# Mutating a minibinder against an Escherichia coli glycosyltransferase

The target was a glycosyltransferase from Escherichia coli, possibly a single domain of it, and the binder was a 64-residue minibinder.

Target sequence: PPPPHPPPPQPHTHPPPPLGRALLKKLRRQIYDNNLSHKVVVLGSIDYKCLASYYKCCDVFCLPSIHESEAFGVVQLEAMSFSKPLVSTNIPRSGVPWVNENGTSGIVVEPRSAIALAEGIVKTIANSEKFSKGAKDRFDMLFTKRLMVNNVYKLYLSIK

Starting binder: QDEPDRDDDAPVIMLVSDDEELEESLSAFLKRLRSNSDSDAIVHVKPAGSRSSADPAFREALEQ

Co-folded model of the target and the binder:
Amino acid sequence: PPPPHPPPPQPHTHPPPPLGRALLKKLRRQIYDNNLSHKVVVLGSIDYKCLASYYKCCDVFCLPSIHESEAFGVVQLEAMSFSKPLVSTNIPRSGVPWVNENGTSGIVVEPRSAIALAEGIVKTIANSEKFSKGAKDRFDMLFTKRLMVNNVYKLYLSIK
Amino acid sequence: QDEPDRDDDAPVIMLVSDDEELEESLSAFLKRLRSNSDSDAIVHVKPAGSRSSADPAFREALEQ
Repeated sequence: PPPPHPPPPQPHTHPPPPLGRALLKKLRRQIYDNNLSHKVVVLGSIDYKCLASYYKCCDVFCLPSIHESEAFGVVQLEAMSFSKPLVSTNIPRSGVPWVNENGTSGIVVEPRSAIALAEGIVKTIANSEKFSKGAKDRFDMLFTKRLMVNNVYKLYLSIK
Repeated sequence: QDEPDRDDDAPVIMLVSDDEELEESLSAFLKRLRSNSDSDAIVHVKPAGSRSSADPAFREALEQ
């Protein structure tokens, strides 16, 4: 069934459509039960204009994913474009480790480990100035490189 | 009641995760933060369940 509102997710994309709303309720309950409402803010559906403000306000962007996804490369690049240091997980054959360069743009940690995640965040904050600069510099390099490859590819197609 | 005492210099963490990773990692991470002297972090959580790009044009440029 479709989510309560907004429109249903596209059929060929998958995670299950109502998951985002169910997860939000579970997370909010968990935060309340642990008396963390003053430390943790759960962001639901957000206007794109407001989302940029959340990127700008954060000191560390964390992507503790356990699954391979190219979408996770996009959100990392978006955070890096705002000069935000990263903490991400080392997932074999995914974009996550290669976008975030451990020791340059942030810290890459073992997936599925709360201890590693917490330690990575602490280390990233302790090196925030270095990693913020590294993240922005790496974004500029990766984004420019991707545009150059796409432009060459488009030129190739137009000749055919 | 009153706003809790907050260190205005406390780090703000934005966290994006899939459902399984977020639920497991957030719970364990928050317990870890409580046990450390560095637990004065503010965490903004965005579940990865929705498409998460802030700017569709930005995503489109990257996905070319």

The site centered on two target strands, V40–V42 and V60–L63, flanked by helices and loops. The starting binder paired its first strand with the V60 segment and its second with the V40 segment. Its first helix lay against target L27 and A114–I121, and its second against target V74–E78 and F143.

All structures and outcomes were computed, and none was confirmed by experiment. Each candidate was built on and compared with the baseline, the best design so far. Mutations refer to the binder.

## 1. E23Y+S39G

E23Y+S39G left predicted binding unchanged, and the starting design remained the baseline. Binder E23, in the first helix, had formed a salt bridge with target K26, whereas tyrosine lay against target L23 and L27. The loop mutation S39G removed a backbone hydrogen bond to target K39. New hydrophobic contact may have offset the polar losses.

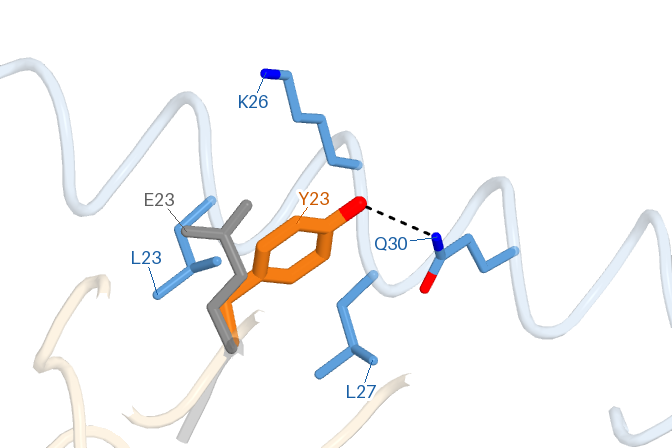
E23Y beside target L23, K26, L27 and Q30, with the old side chain gray, the new one orange and target residues blue. Only one of the repeated predictions is pictured each time, with dashes for its possible hydrogen bonds; the description keeps to bonds found in a majority of the models.

## 2. R34F+F58N

R34F+F58N made no appreciable difference to predicted binding. In the first helix, phenylalanine replaced a hydrogen bond to the backbone of target N34 with packing against target L36, K39 and V40. In the second, asparagine gave up the ring's contacts with target L77 and F143 and only grazed E78. The binder moved, and gain and loss may have cancelled.

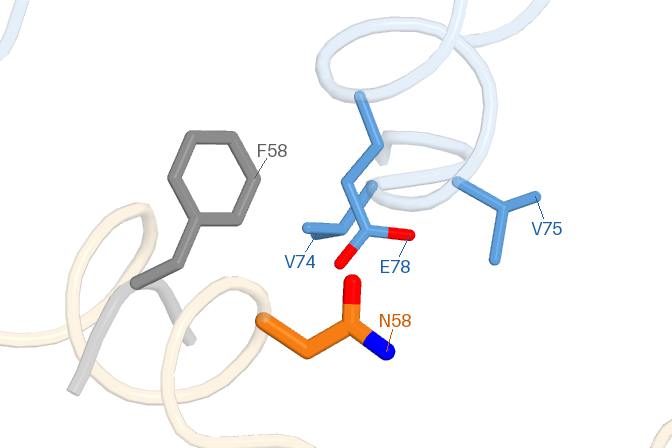
F58N near target V74, V75 and E78, with the old binder overlaid on the new pose.

## 3. I13L+M14V+V45I

I13L+M14V+V45I was predicted to weaken binding. All three positions lay in the pairing strands: binder I13 had touched target C62 and I121, M14 had reached target Y54, Y55, C58 and F61, and V45 had met target L27. The mutant could not be placed reliably, so its contacts were unknown. Valine may have been too short to replace methionine among the aromatic rings.

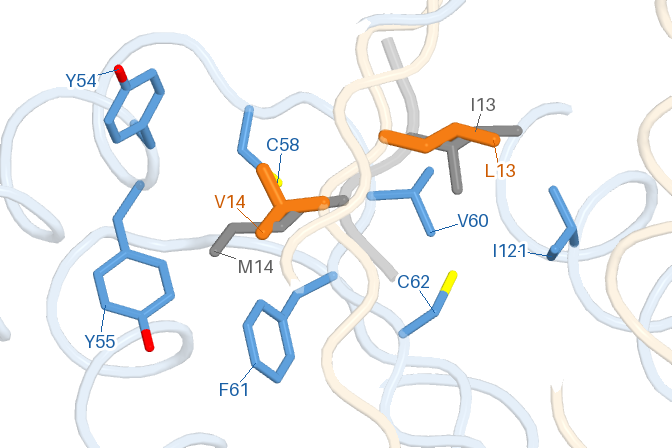
M14V and I13L with target Y54, Y55, C58, F61, C62 and I121.

## 4. D19S+A54P

With the loop mutations D19S+A54P, predicted binding was essentially unchanged. Binder residue 19 only brushed target L23 as either aspartate or serine. Proline lost the alanine's contact with target E78 and the binder shifted, suggesting that this contact mattered little.

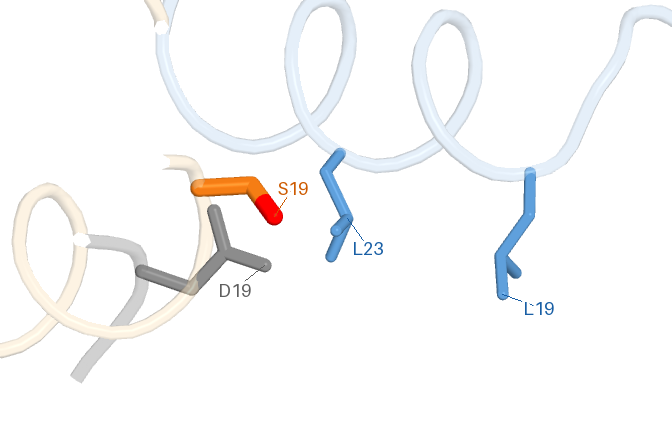
D19S near target L19 and L23.

## 5. A10Y+R34L+K46R

A10Y+R34L+K46R neither improved nor impaired predicted binding. Leucine exchanged the hydrogen bond to target N34 for packing against target K39 and V40 and a backbone hydrogen bond to K39. In the second strand, arginine loosened the lysine's contact with target L51, while loop residue 10 stayed marginal to target D59. The binder repositioned without net benefit.

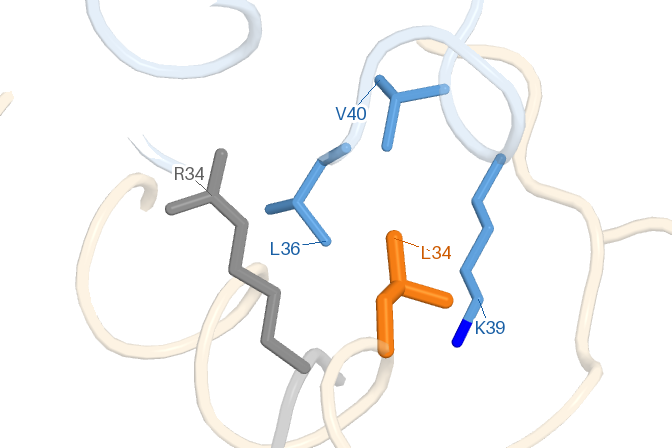
R34L near target L36, K39 and V40, with the old binder overlaid on the new pose.

## 6. P11Q+L26Y+V45A

P11Q+L26Y+V45A made the design less likely to bind, by the model. Binder P11 had rested on target I125, L26 had skimmed target L27 and Q30, and V45 had touched L27 from the second strand. No dependable complex emerged. Alanine favors strands less than valine does, and tyrosine may have crowded the helix face, but neither effect was isolated.

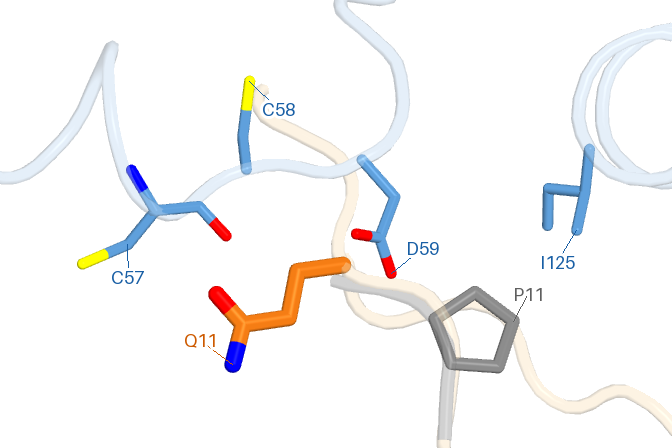
P11Q near target C57, C58, D59 and I125.

## 7. R34A+K46R+P47V

R34A+K46R+P47V greatly improved predicted binding and became the baseline. Alanine touched target L36 instead of hydrogen bonding to N34, and arginine lay against target I46 rather than L51. Valine kept the proline's contacts with target L23 and L24.

These modest contact changes did not explain so large a gain. Valine suits a strand better than proline, which lacks a backbone NH, so it may have steadied the second strand, although P47V was never tested alone.

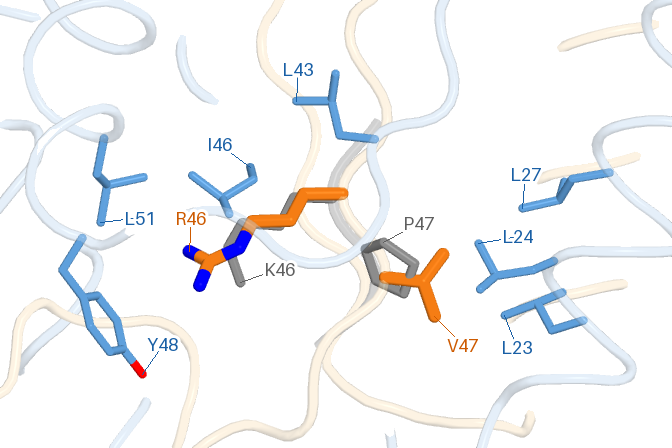
P47V and K46R with target L23, L24, L43, I46 and L51.

## 8. L15I+E23V

L15I+E23V was predicted to impair binding. In the first strand, isoleucine retained contact with target C62 and P64. Valine still touched target L23 and K26 but could not form the K26 salt bridge. That loss had been tolerated in candidate 1, so the smaller replacement or the altered branching at position 15 may also have mattered.

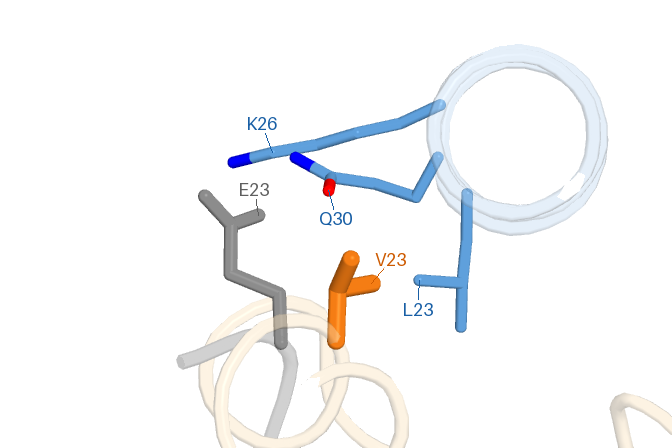
E23V near target L23, K26 and Q30.

## 9. V45N+R59E+L62F

V45N+R59E+L62F sharply reduced predicted binding. Asparagine kept the backbone pairing with target L43 but lost that with V41, and glutamate gave up the arginine's contact with target V74. Phenylalanine left target L77 and spread across F139, F143–K145 and M148 as the binder shifted. Disturbed strand pairing may have outweighed this broader contact by the second helix.

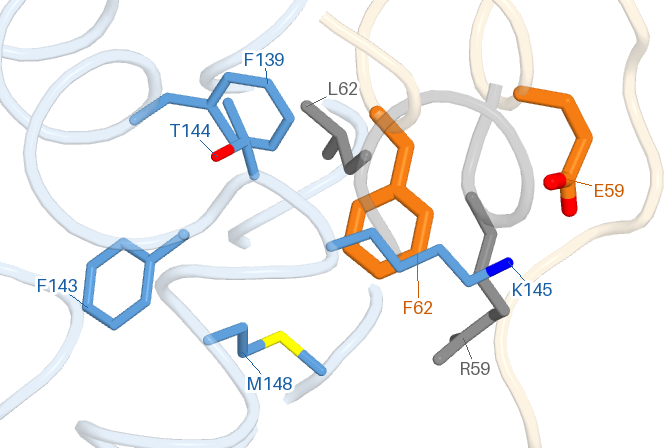
L62F and R59E with target F139, F143, T144, K145 and M148, the old binder overlaid on the new pose.

## 10. L26F+L30F+S53N

L26F+L30F+S53N lowered the modelled likelihood of binding. Both rings extended the reach of the first helix, F26 to target P64 as well as L27, and F30 to target L36 as well as V40. However, the binder moved, its S27 lost a hydrogen bond to target Q30, and loop residue 53 left target V75. The extra bulk may have displaced the helix.

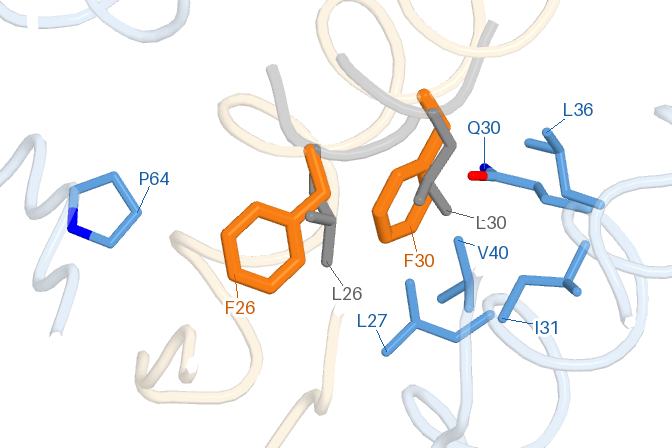
L30F and L26F with target L27, Q30, L36, V40 and P64.

## 11. D18E+A34R+R46P

After D18E+A34R+R46P, predicted binding was reduced. Residue 18 had no stable partner in either form, and the restored arginine hydrogen bonded to target N34 while still touching L36. Proline lost the contact with target I46, and the binder shifted. Proline in the second strand was a plausible cause, though the reversal at position 34 could have contributed.

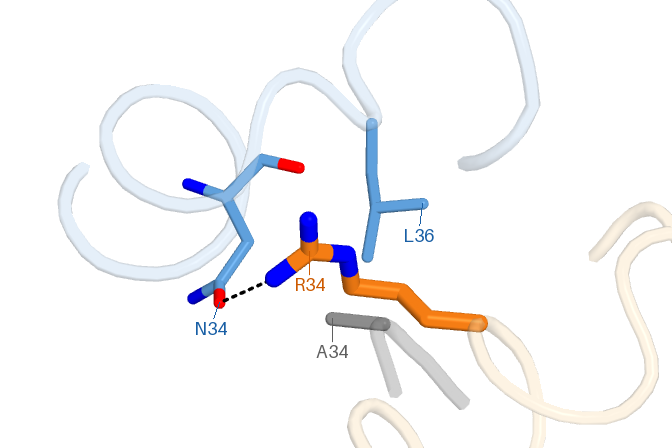
A34R beside target N34 and L36.

## 12. S53E+D55S+F58L

S53E+D55S+F58L was predicted to weaken binding. Serine at loop position 55 replaced a like-charge approach to target E78 with a hydrogen bond, but lost contact with target Y48. Glutamate at 53 left target V75. Leucine met the same target residues as phenylalanine (V74, L77, E78 and F139), yet neighboring binder R59 and L62 lost contacts, suggesting a looser second helix.

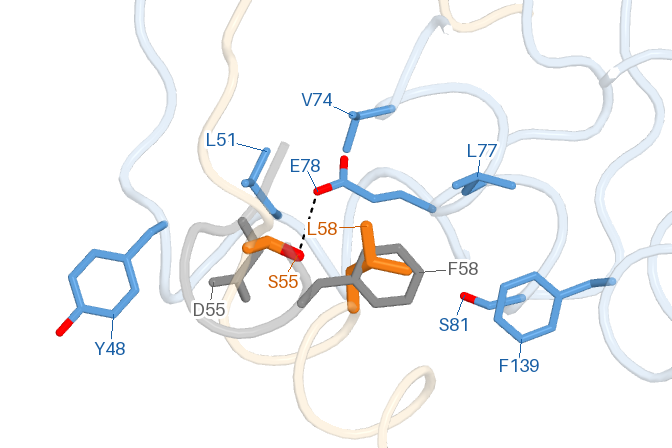
F58L and D55S with target Y48, V74, L77, E78 and F139.

## 13. P4L+S25F+L26A

P4L+S25F+L26A made the design far less likely to bind, by the model. Leucine gained a contact with target C57. In the first helix, phenylalanine extended beyond the serine's partner, target R112, to P64, S113, A114 and L117, while alanine nearly lost target L27. The binder shifted, perhaps because one position had become too bulky and its neighbor too small.

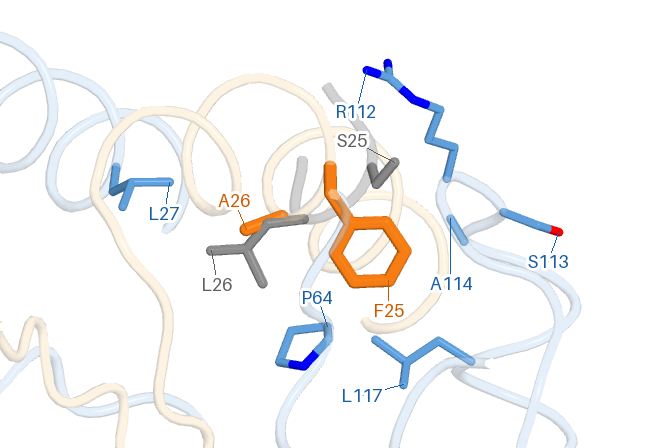
S25F and L26A with target L27, P64, R112, S113, A114 and L117.

## 14. D5M+I42T+V45L

D5M+I42T+V45L impaired predicted binding. Residue 5 remained without a stable partner, and threonine lost the isoleucine's contact with target K39. Leucine paired with the backbone of target K39 and V41 instead of V41 and L43, and binder V47 now also paired with V41. The second strand had thus slipped by two residues, a likely source of the loss.

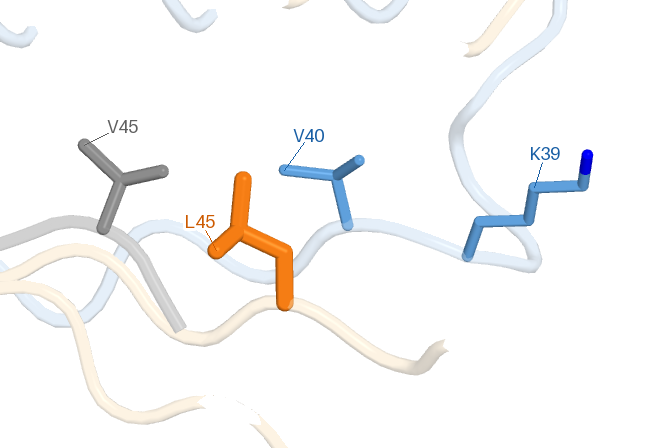
V45L near target K39 and V40, with the old binder overlaid on the new pose.

## 15. P11F+E23T+L26I

With P11F+E23T+L26I, the design was less likely to bind, by the model. Phenylalanine kept target I125 and added D59 and V60. Threonine lost both target L23 and the K26 salt bridge, isoleucine scarcely reached target L27, and the binder moved. Both of these residues are beta-branched and favor helices less than those they replaced, which may have compounded the losses.

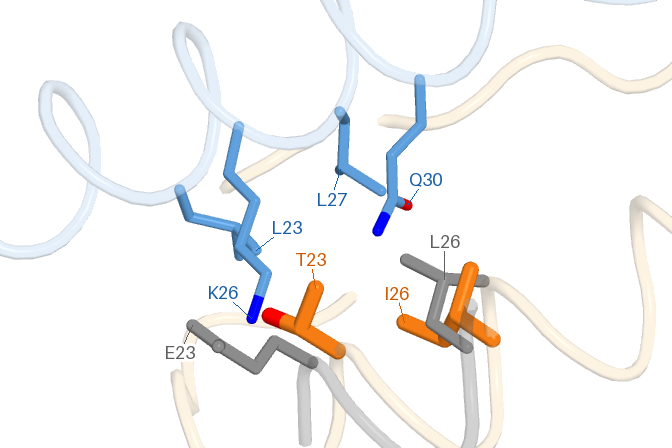
E23T and L26I with target L23, K26, L27 and Q30.

## 16. P4S+D7E+L26Y

P4S+D7E+L26Y was predicted to weaken binding greatly, and the resulting placement was too uncertain to interpret. Binder loop residues 4 and 7 had made no lasting target contact, whereas L26 had rested against target L27. Tyrosine was therefore the likeliest cause, consistent with candidate 6.

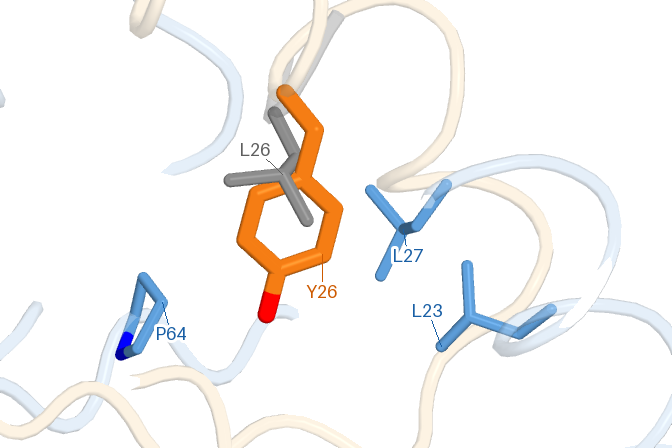
L26Y near target L23, L27 and P64.

## 17. M14F+E20D

M14F+E20D was predicted to strengthen binding and became the baseline. Phenylalanine preserved the methionine's contacts with target Y54, Y55, C58 and F61, and its backbone pairing with V60 and C62. Aspartate, in a loop, left target L19 and only grazed L23. A rigid ring probably filled the aromatic pocket better, although the two mutations were not separated.

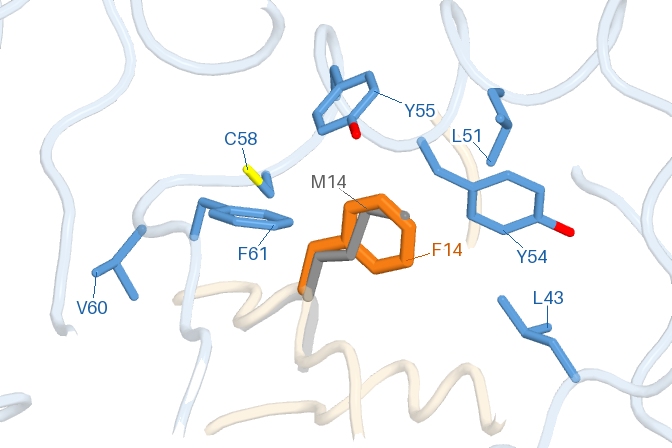
M14F among target L43, L51, Y54, Y55, C58, V60 and F61.

## 18. R6K+L22Q

R6K+L22Q left predicted binding about the same, so the baseline was retained. Residue 6 had no persistent partner in either form. Binder L22, in the first helix, had lain against target P64, S65 and I66. Glutamine kept I66 and hydrogen bonded to the P64 backbone, an apparently even exchange of packing for a polar contact.

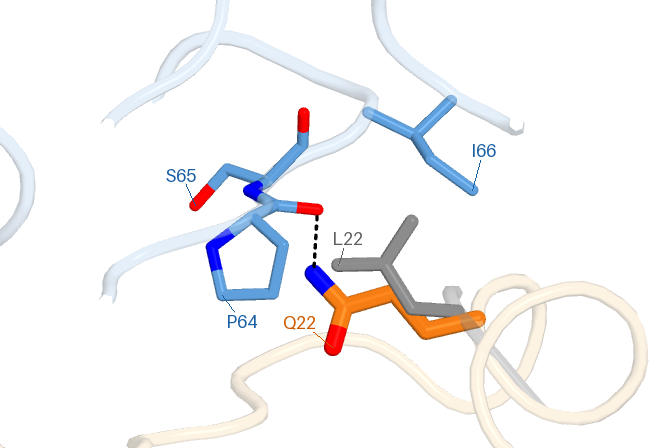
L22Q beside target P64, S65 and I66.

## 19. L22Q+R32Y+A41F

L22Q+R32Y+A41F improved predicted binding and became the baseline. Glutamine behaved as in candidate 18, which pointed to the other two mutations for the gain. In the first helix, tyrosine covered target A114, I115 and A118, where arginine had touched only I115. Loop residue 41, formerly marginal, now reached target I121 and I125 and made a backbone hydrogen bond to target K39. Both rings plausibly buried more of this hydrophobic target helix.

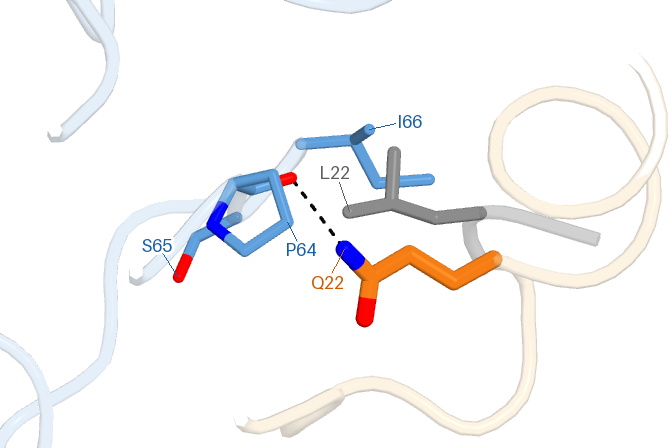
L22Q with target P64, S65 and I66.

## The final design

Candidate 19 was the best design overall, carrying M14F+E20D+L22Q+R32Y+R34A+A41F+K46R+P47V. Its predicted binding was greatly improved over the start, and its interface was modelled with confidence.

Final binder: QDEPDRDDDAPVIFLVSDDDEQEESLSAFLKYLASNSDSDFIVHVRVAGSRSSADPAFREALEQ

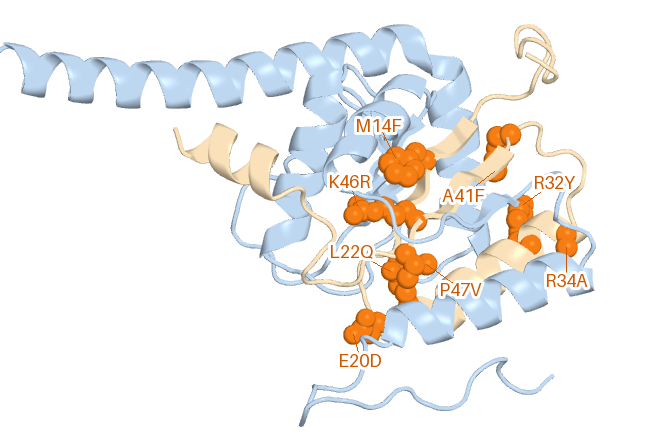
The final complex, with the target pale blue, the binder pale orange and side chains that differ from the start as orange spheres.

## What the predictions favored

The predictions favored two paired strands, with binder residues 12, 14 and 16 bonded to the backbone of target D59–C62, and residues 43 and 45 to target K39–L43. Along them, the preferred side chains were phenylalanine at 14, among target Y54, Y55 and F61, and valine at 45 and 47, the latter against target L23 and L24.

Binder F29, Y32 and F41 provided aromatic cover for target A114–I125, while F58 and L62 held the second helix against the nonpolar patch around target V74 and F143. The best design also had a small residue at 34, arginine at 46 and glutamate at 23, opposite target K26. Position 22 accepted leucine or glutamine.

The predictions argued against proline in the second strand and against replacing binder L26 or V45. Every candidate that altered either residue had reduced predicted binding, though always alongside other mutations. Added bulk at binder positions 25, 26, 30 and 62 widened local contact but came with a displaced binder and weaker predicted binding, so large rings appeared useful only where the strand pairing and helix positions could be preserved.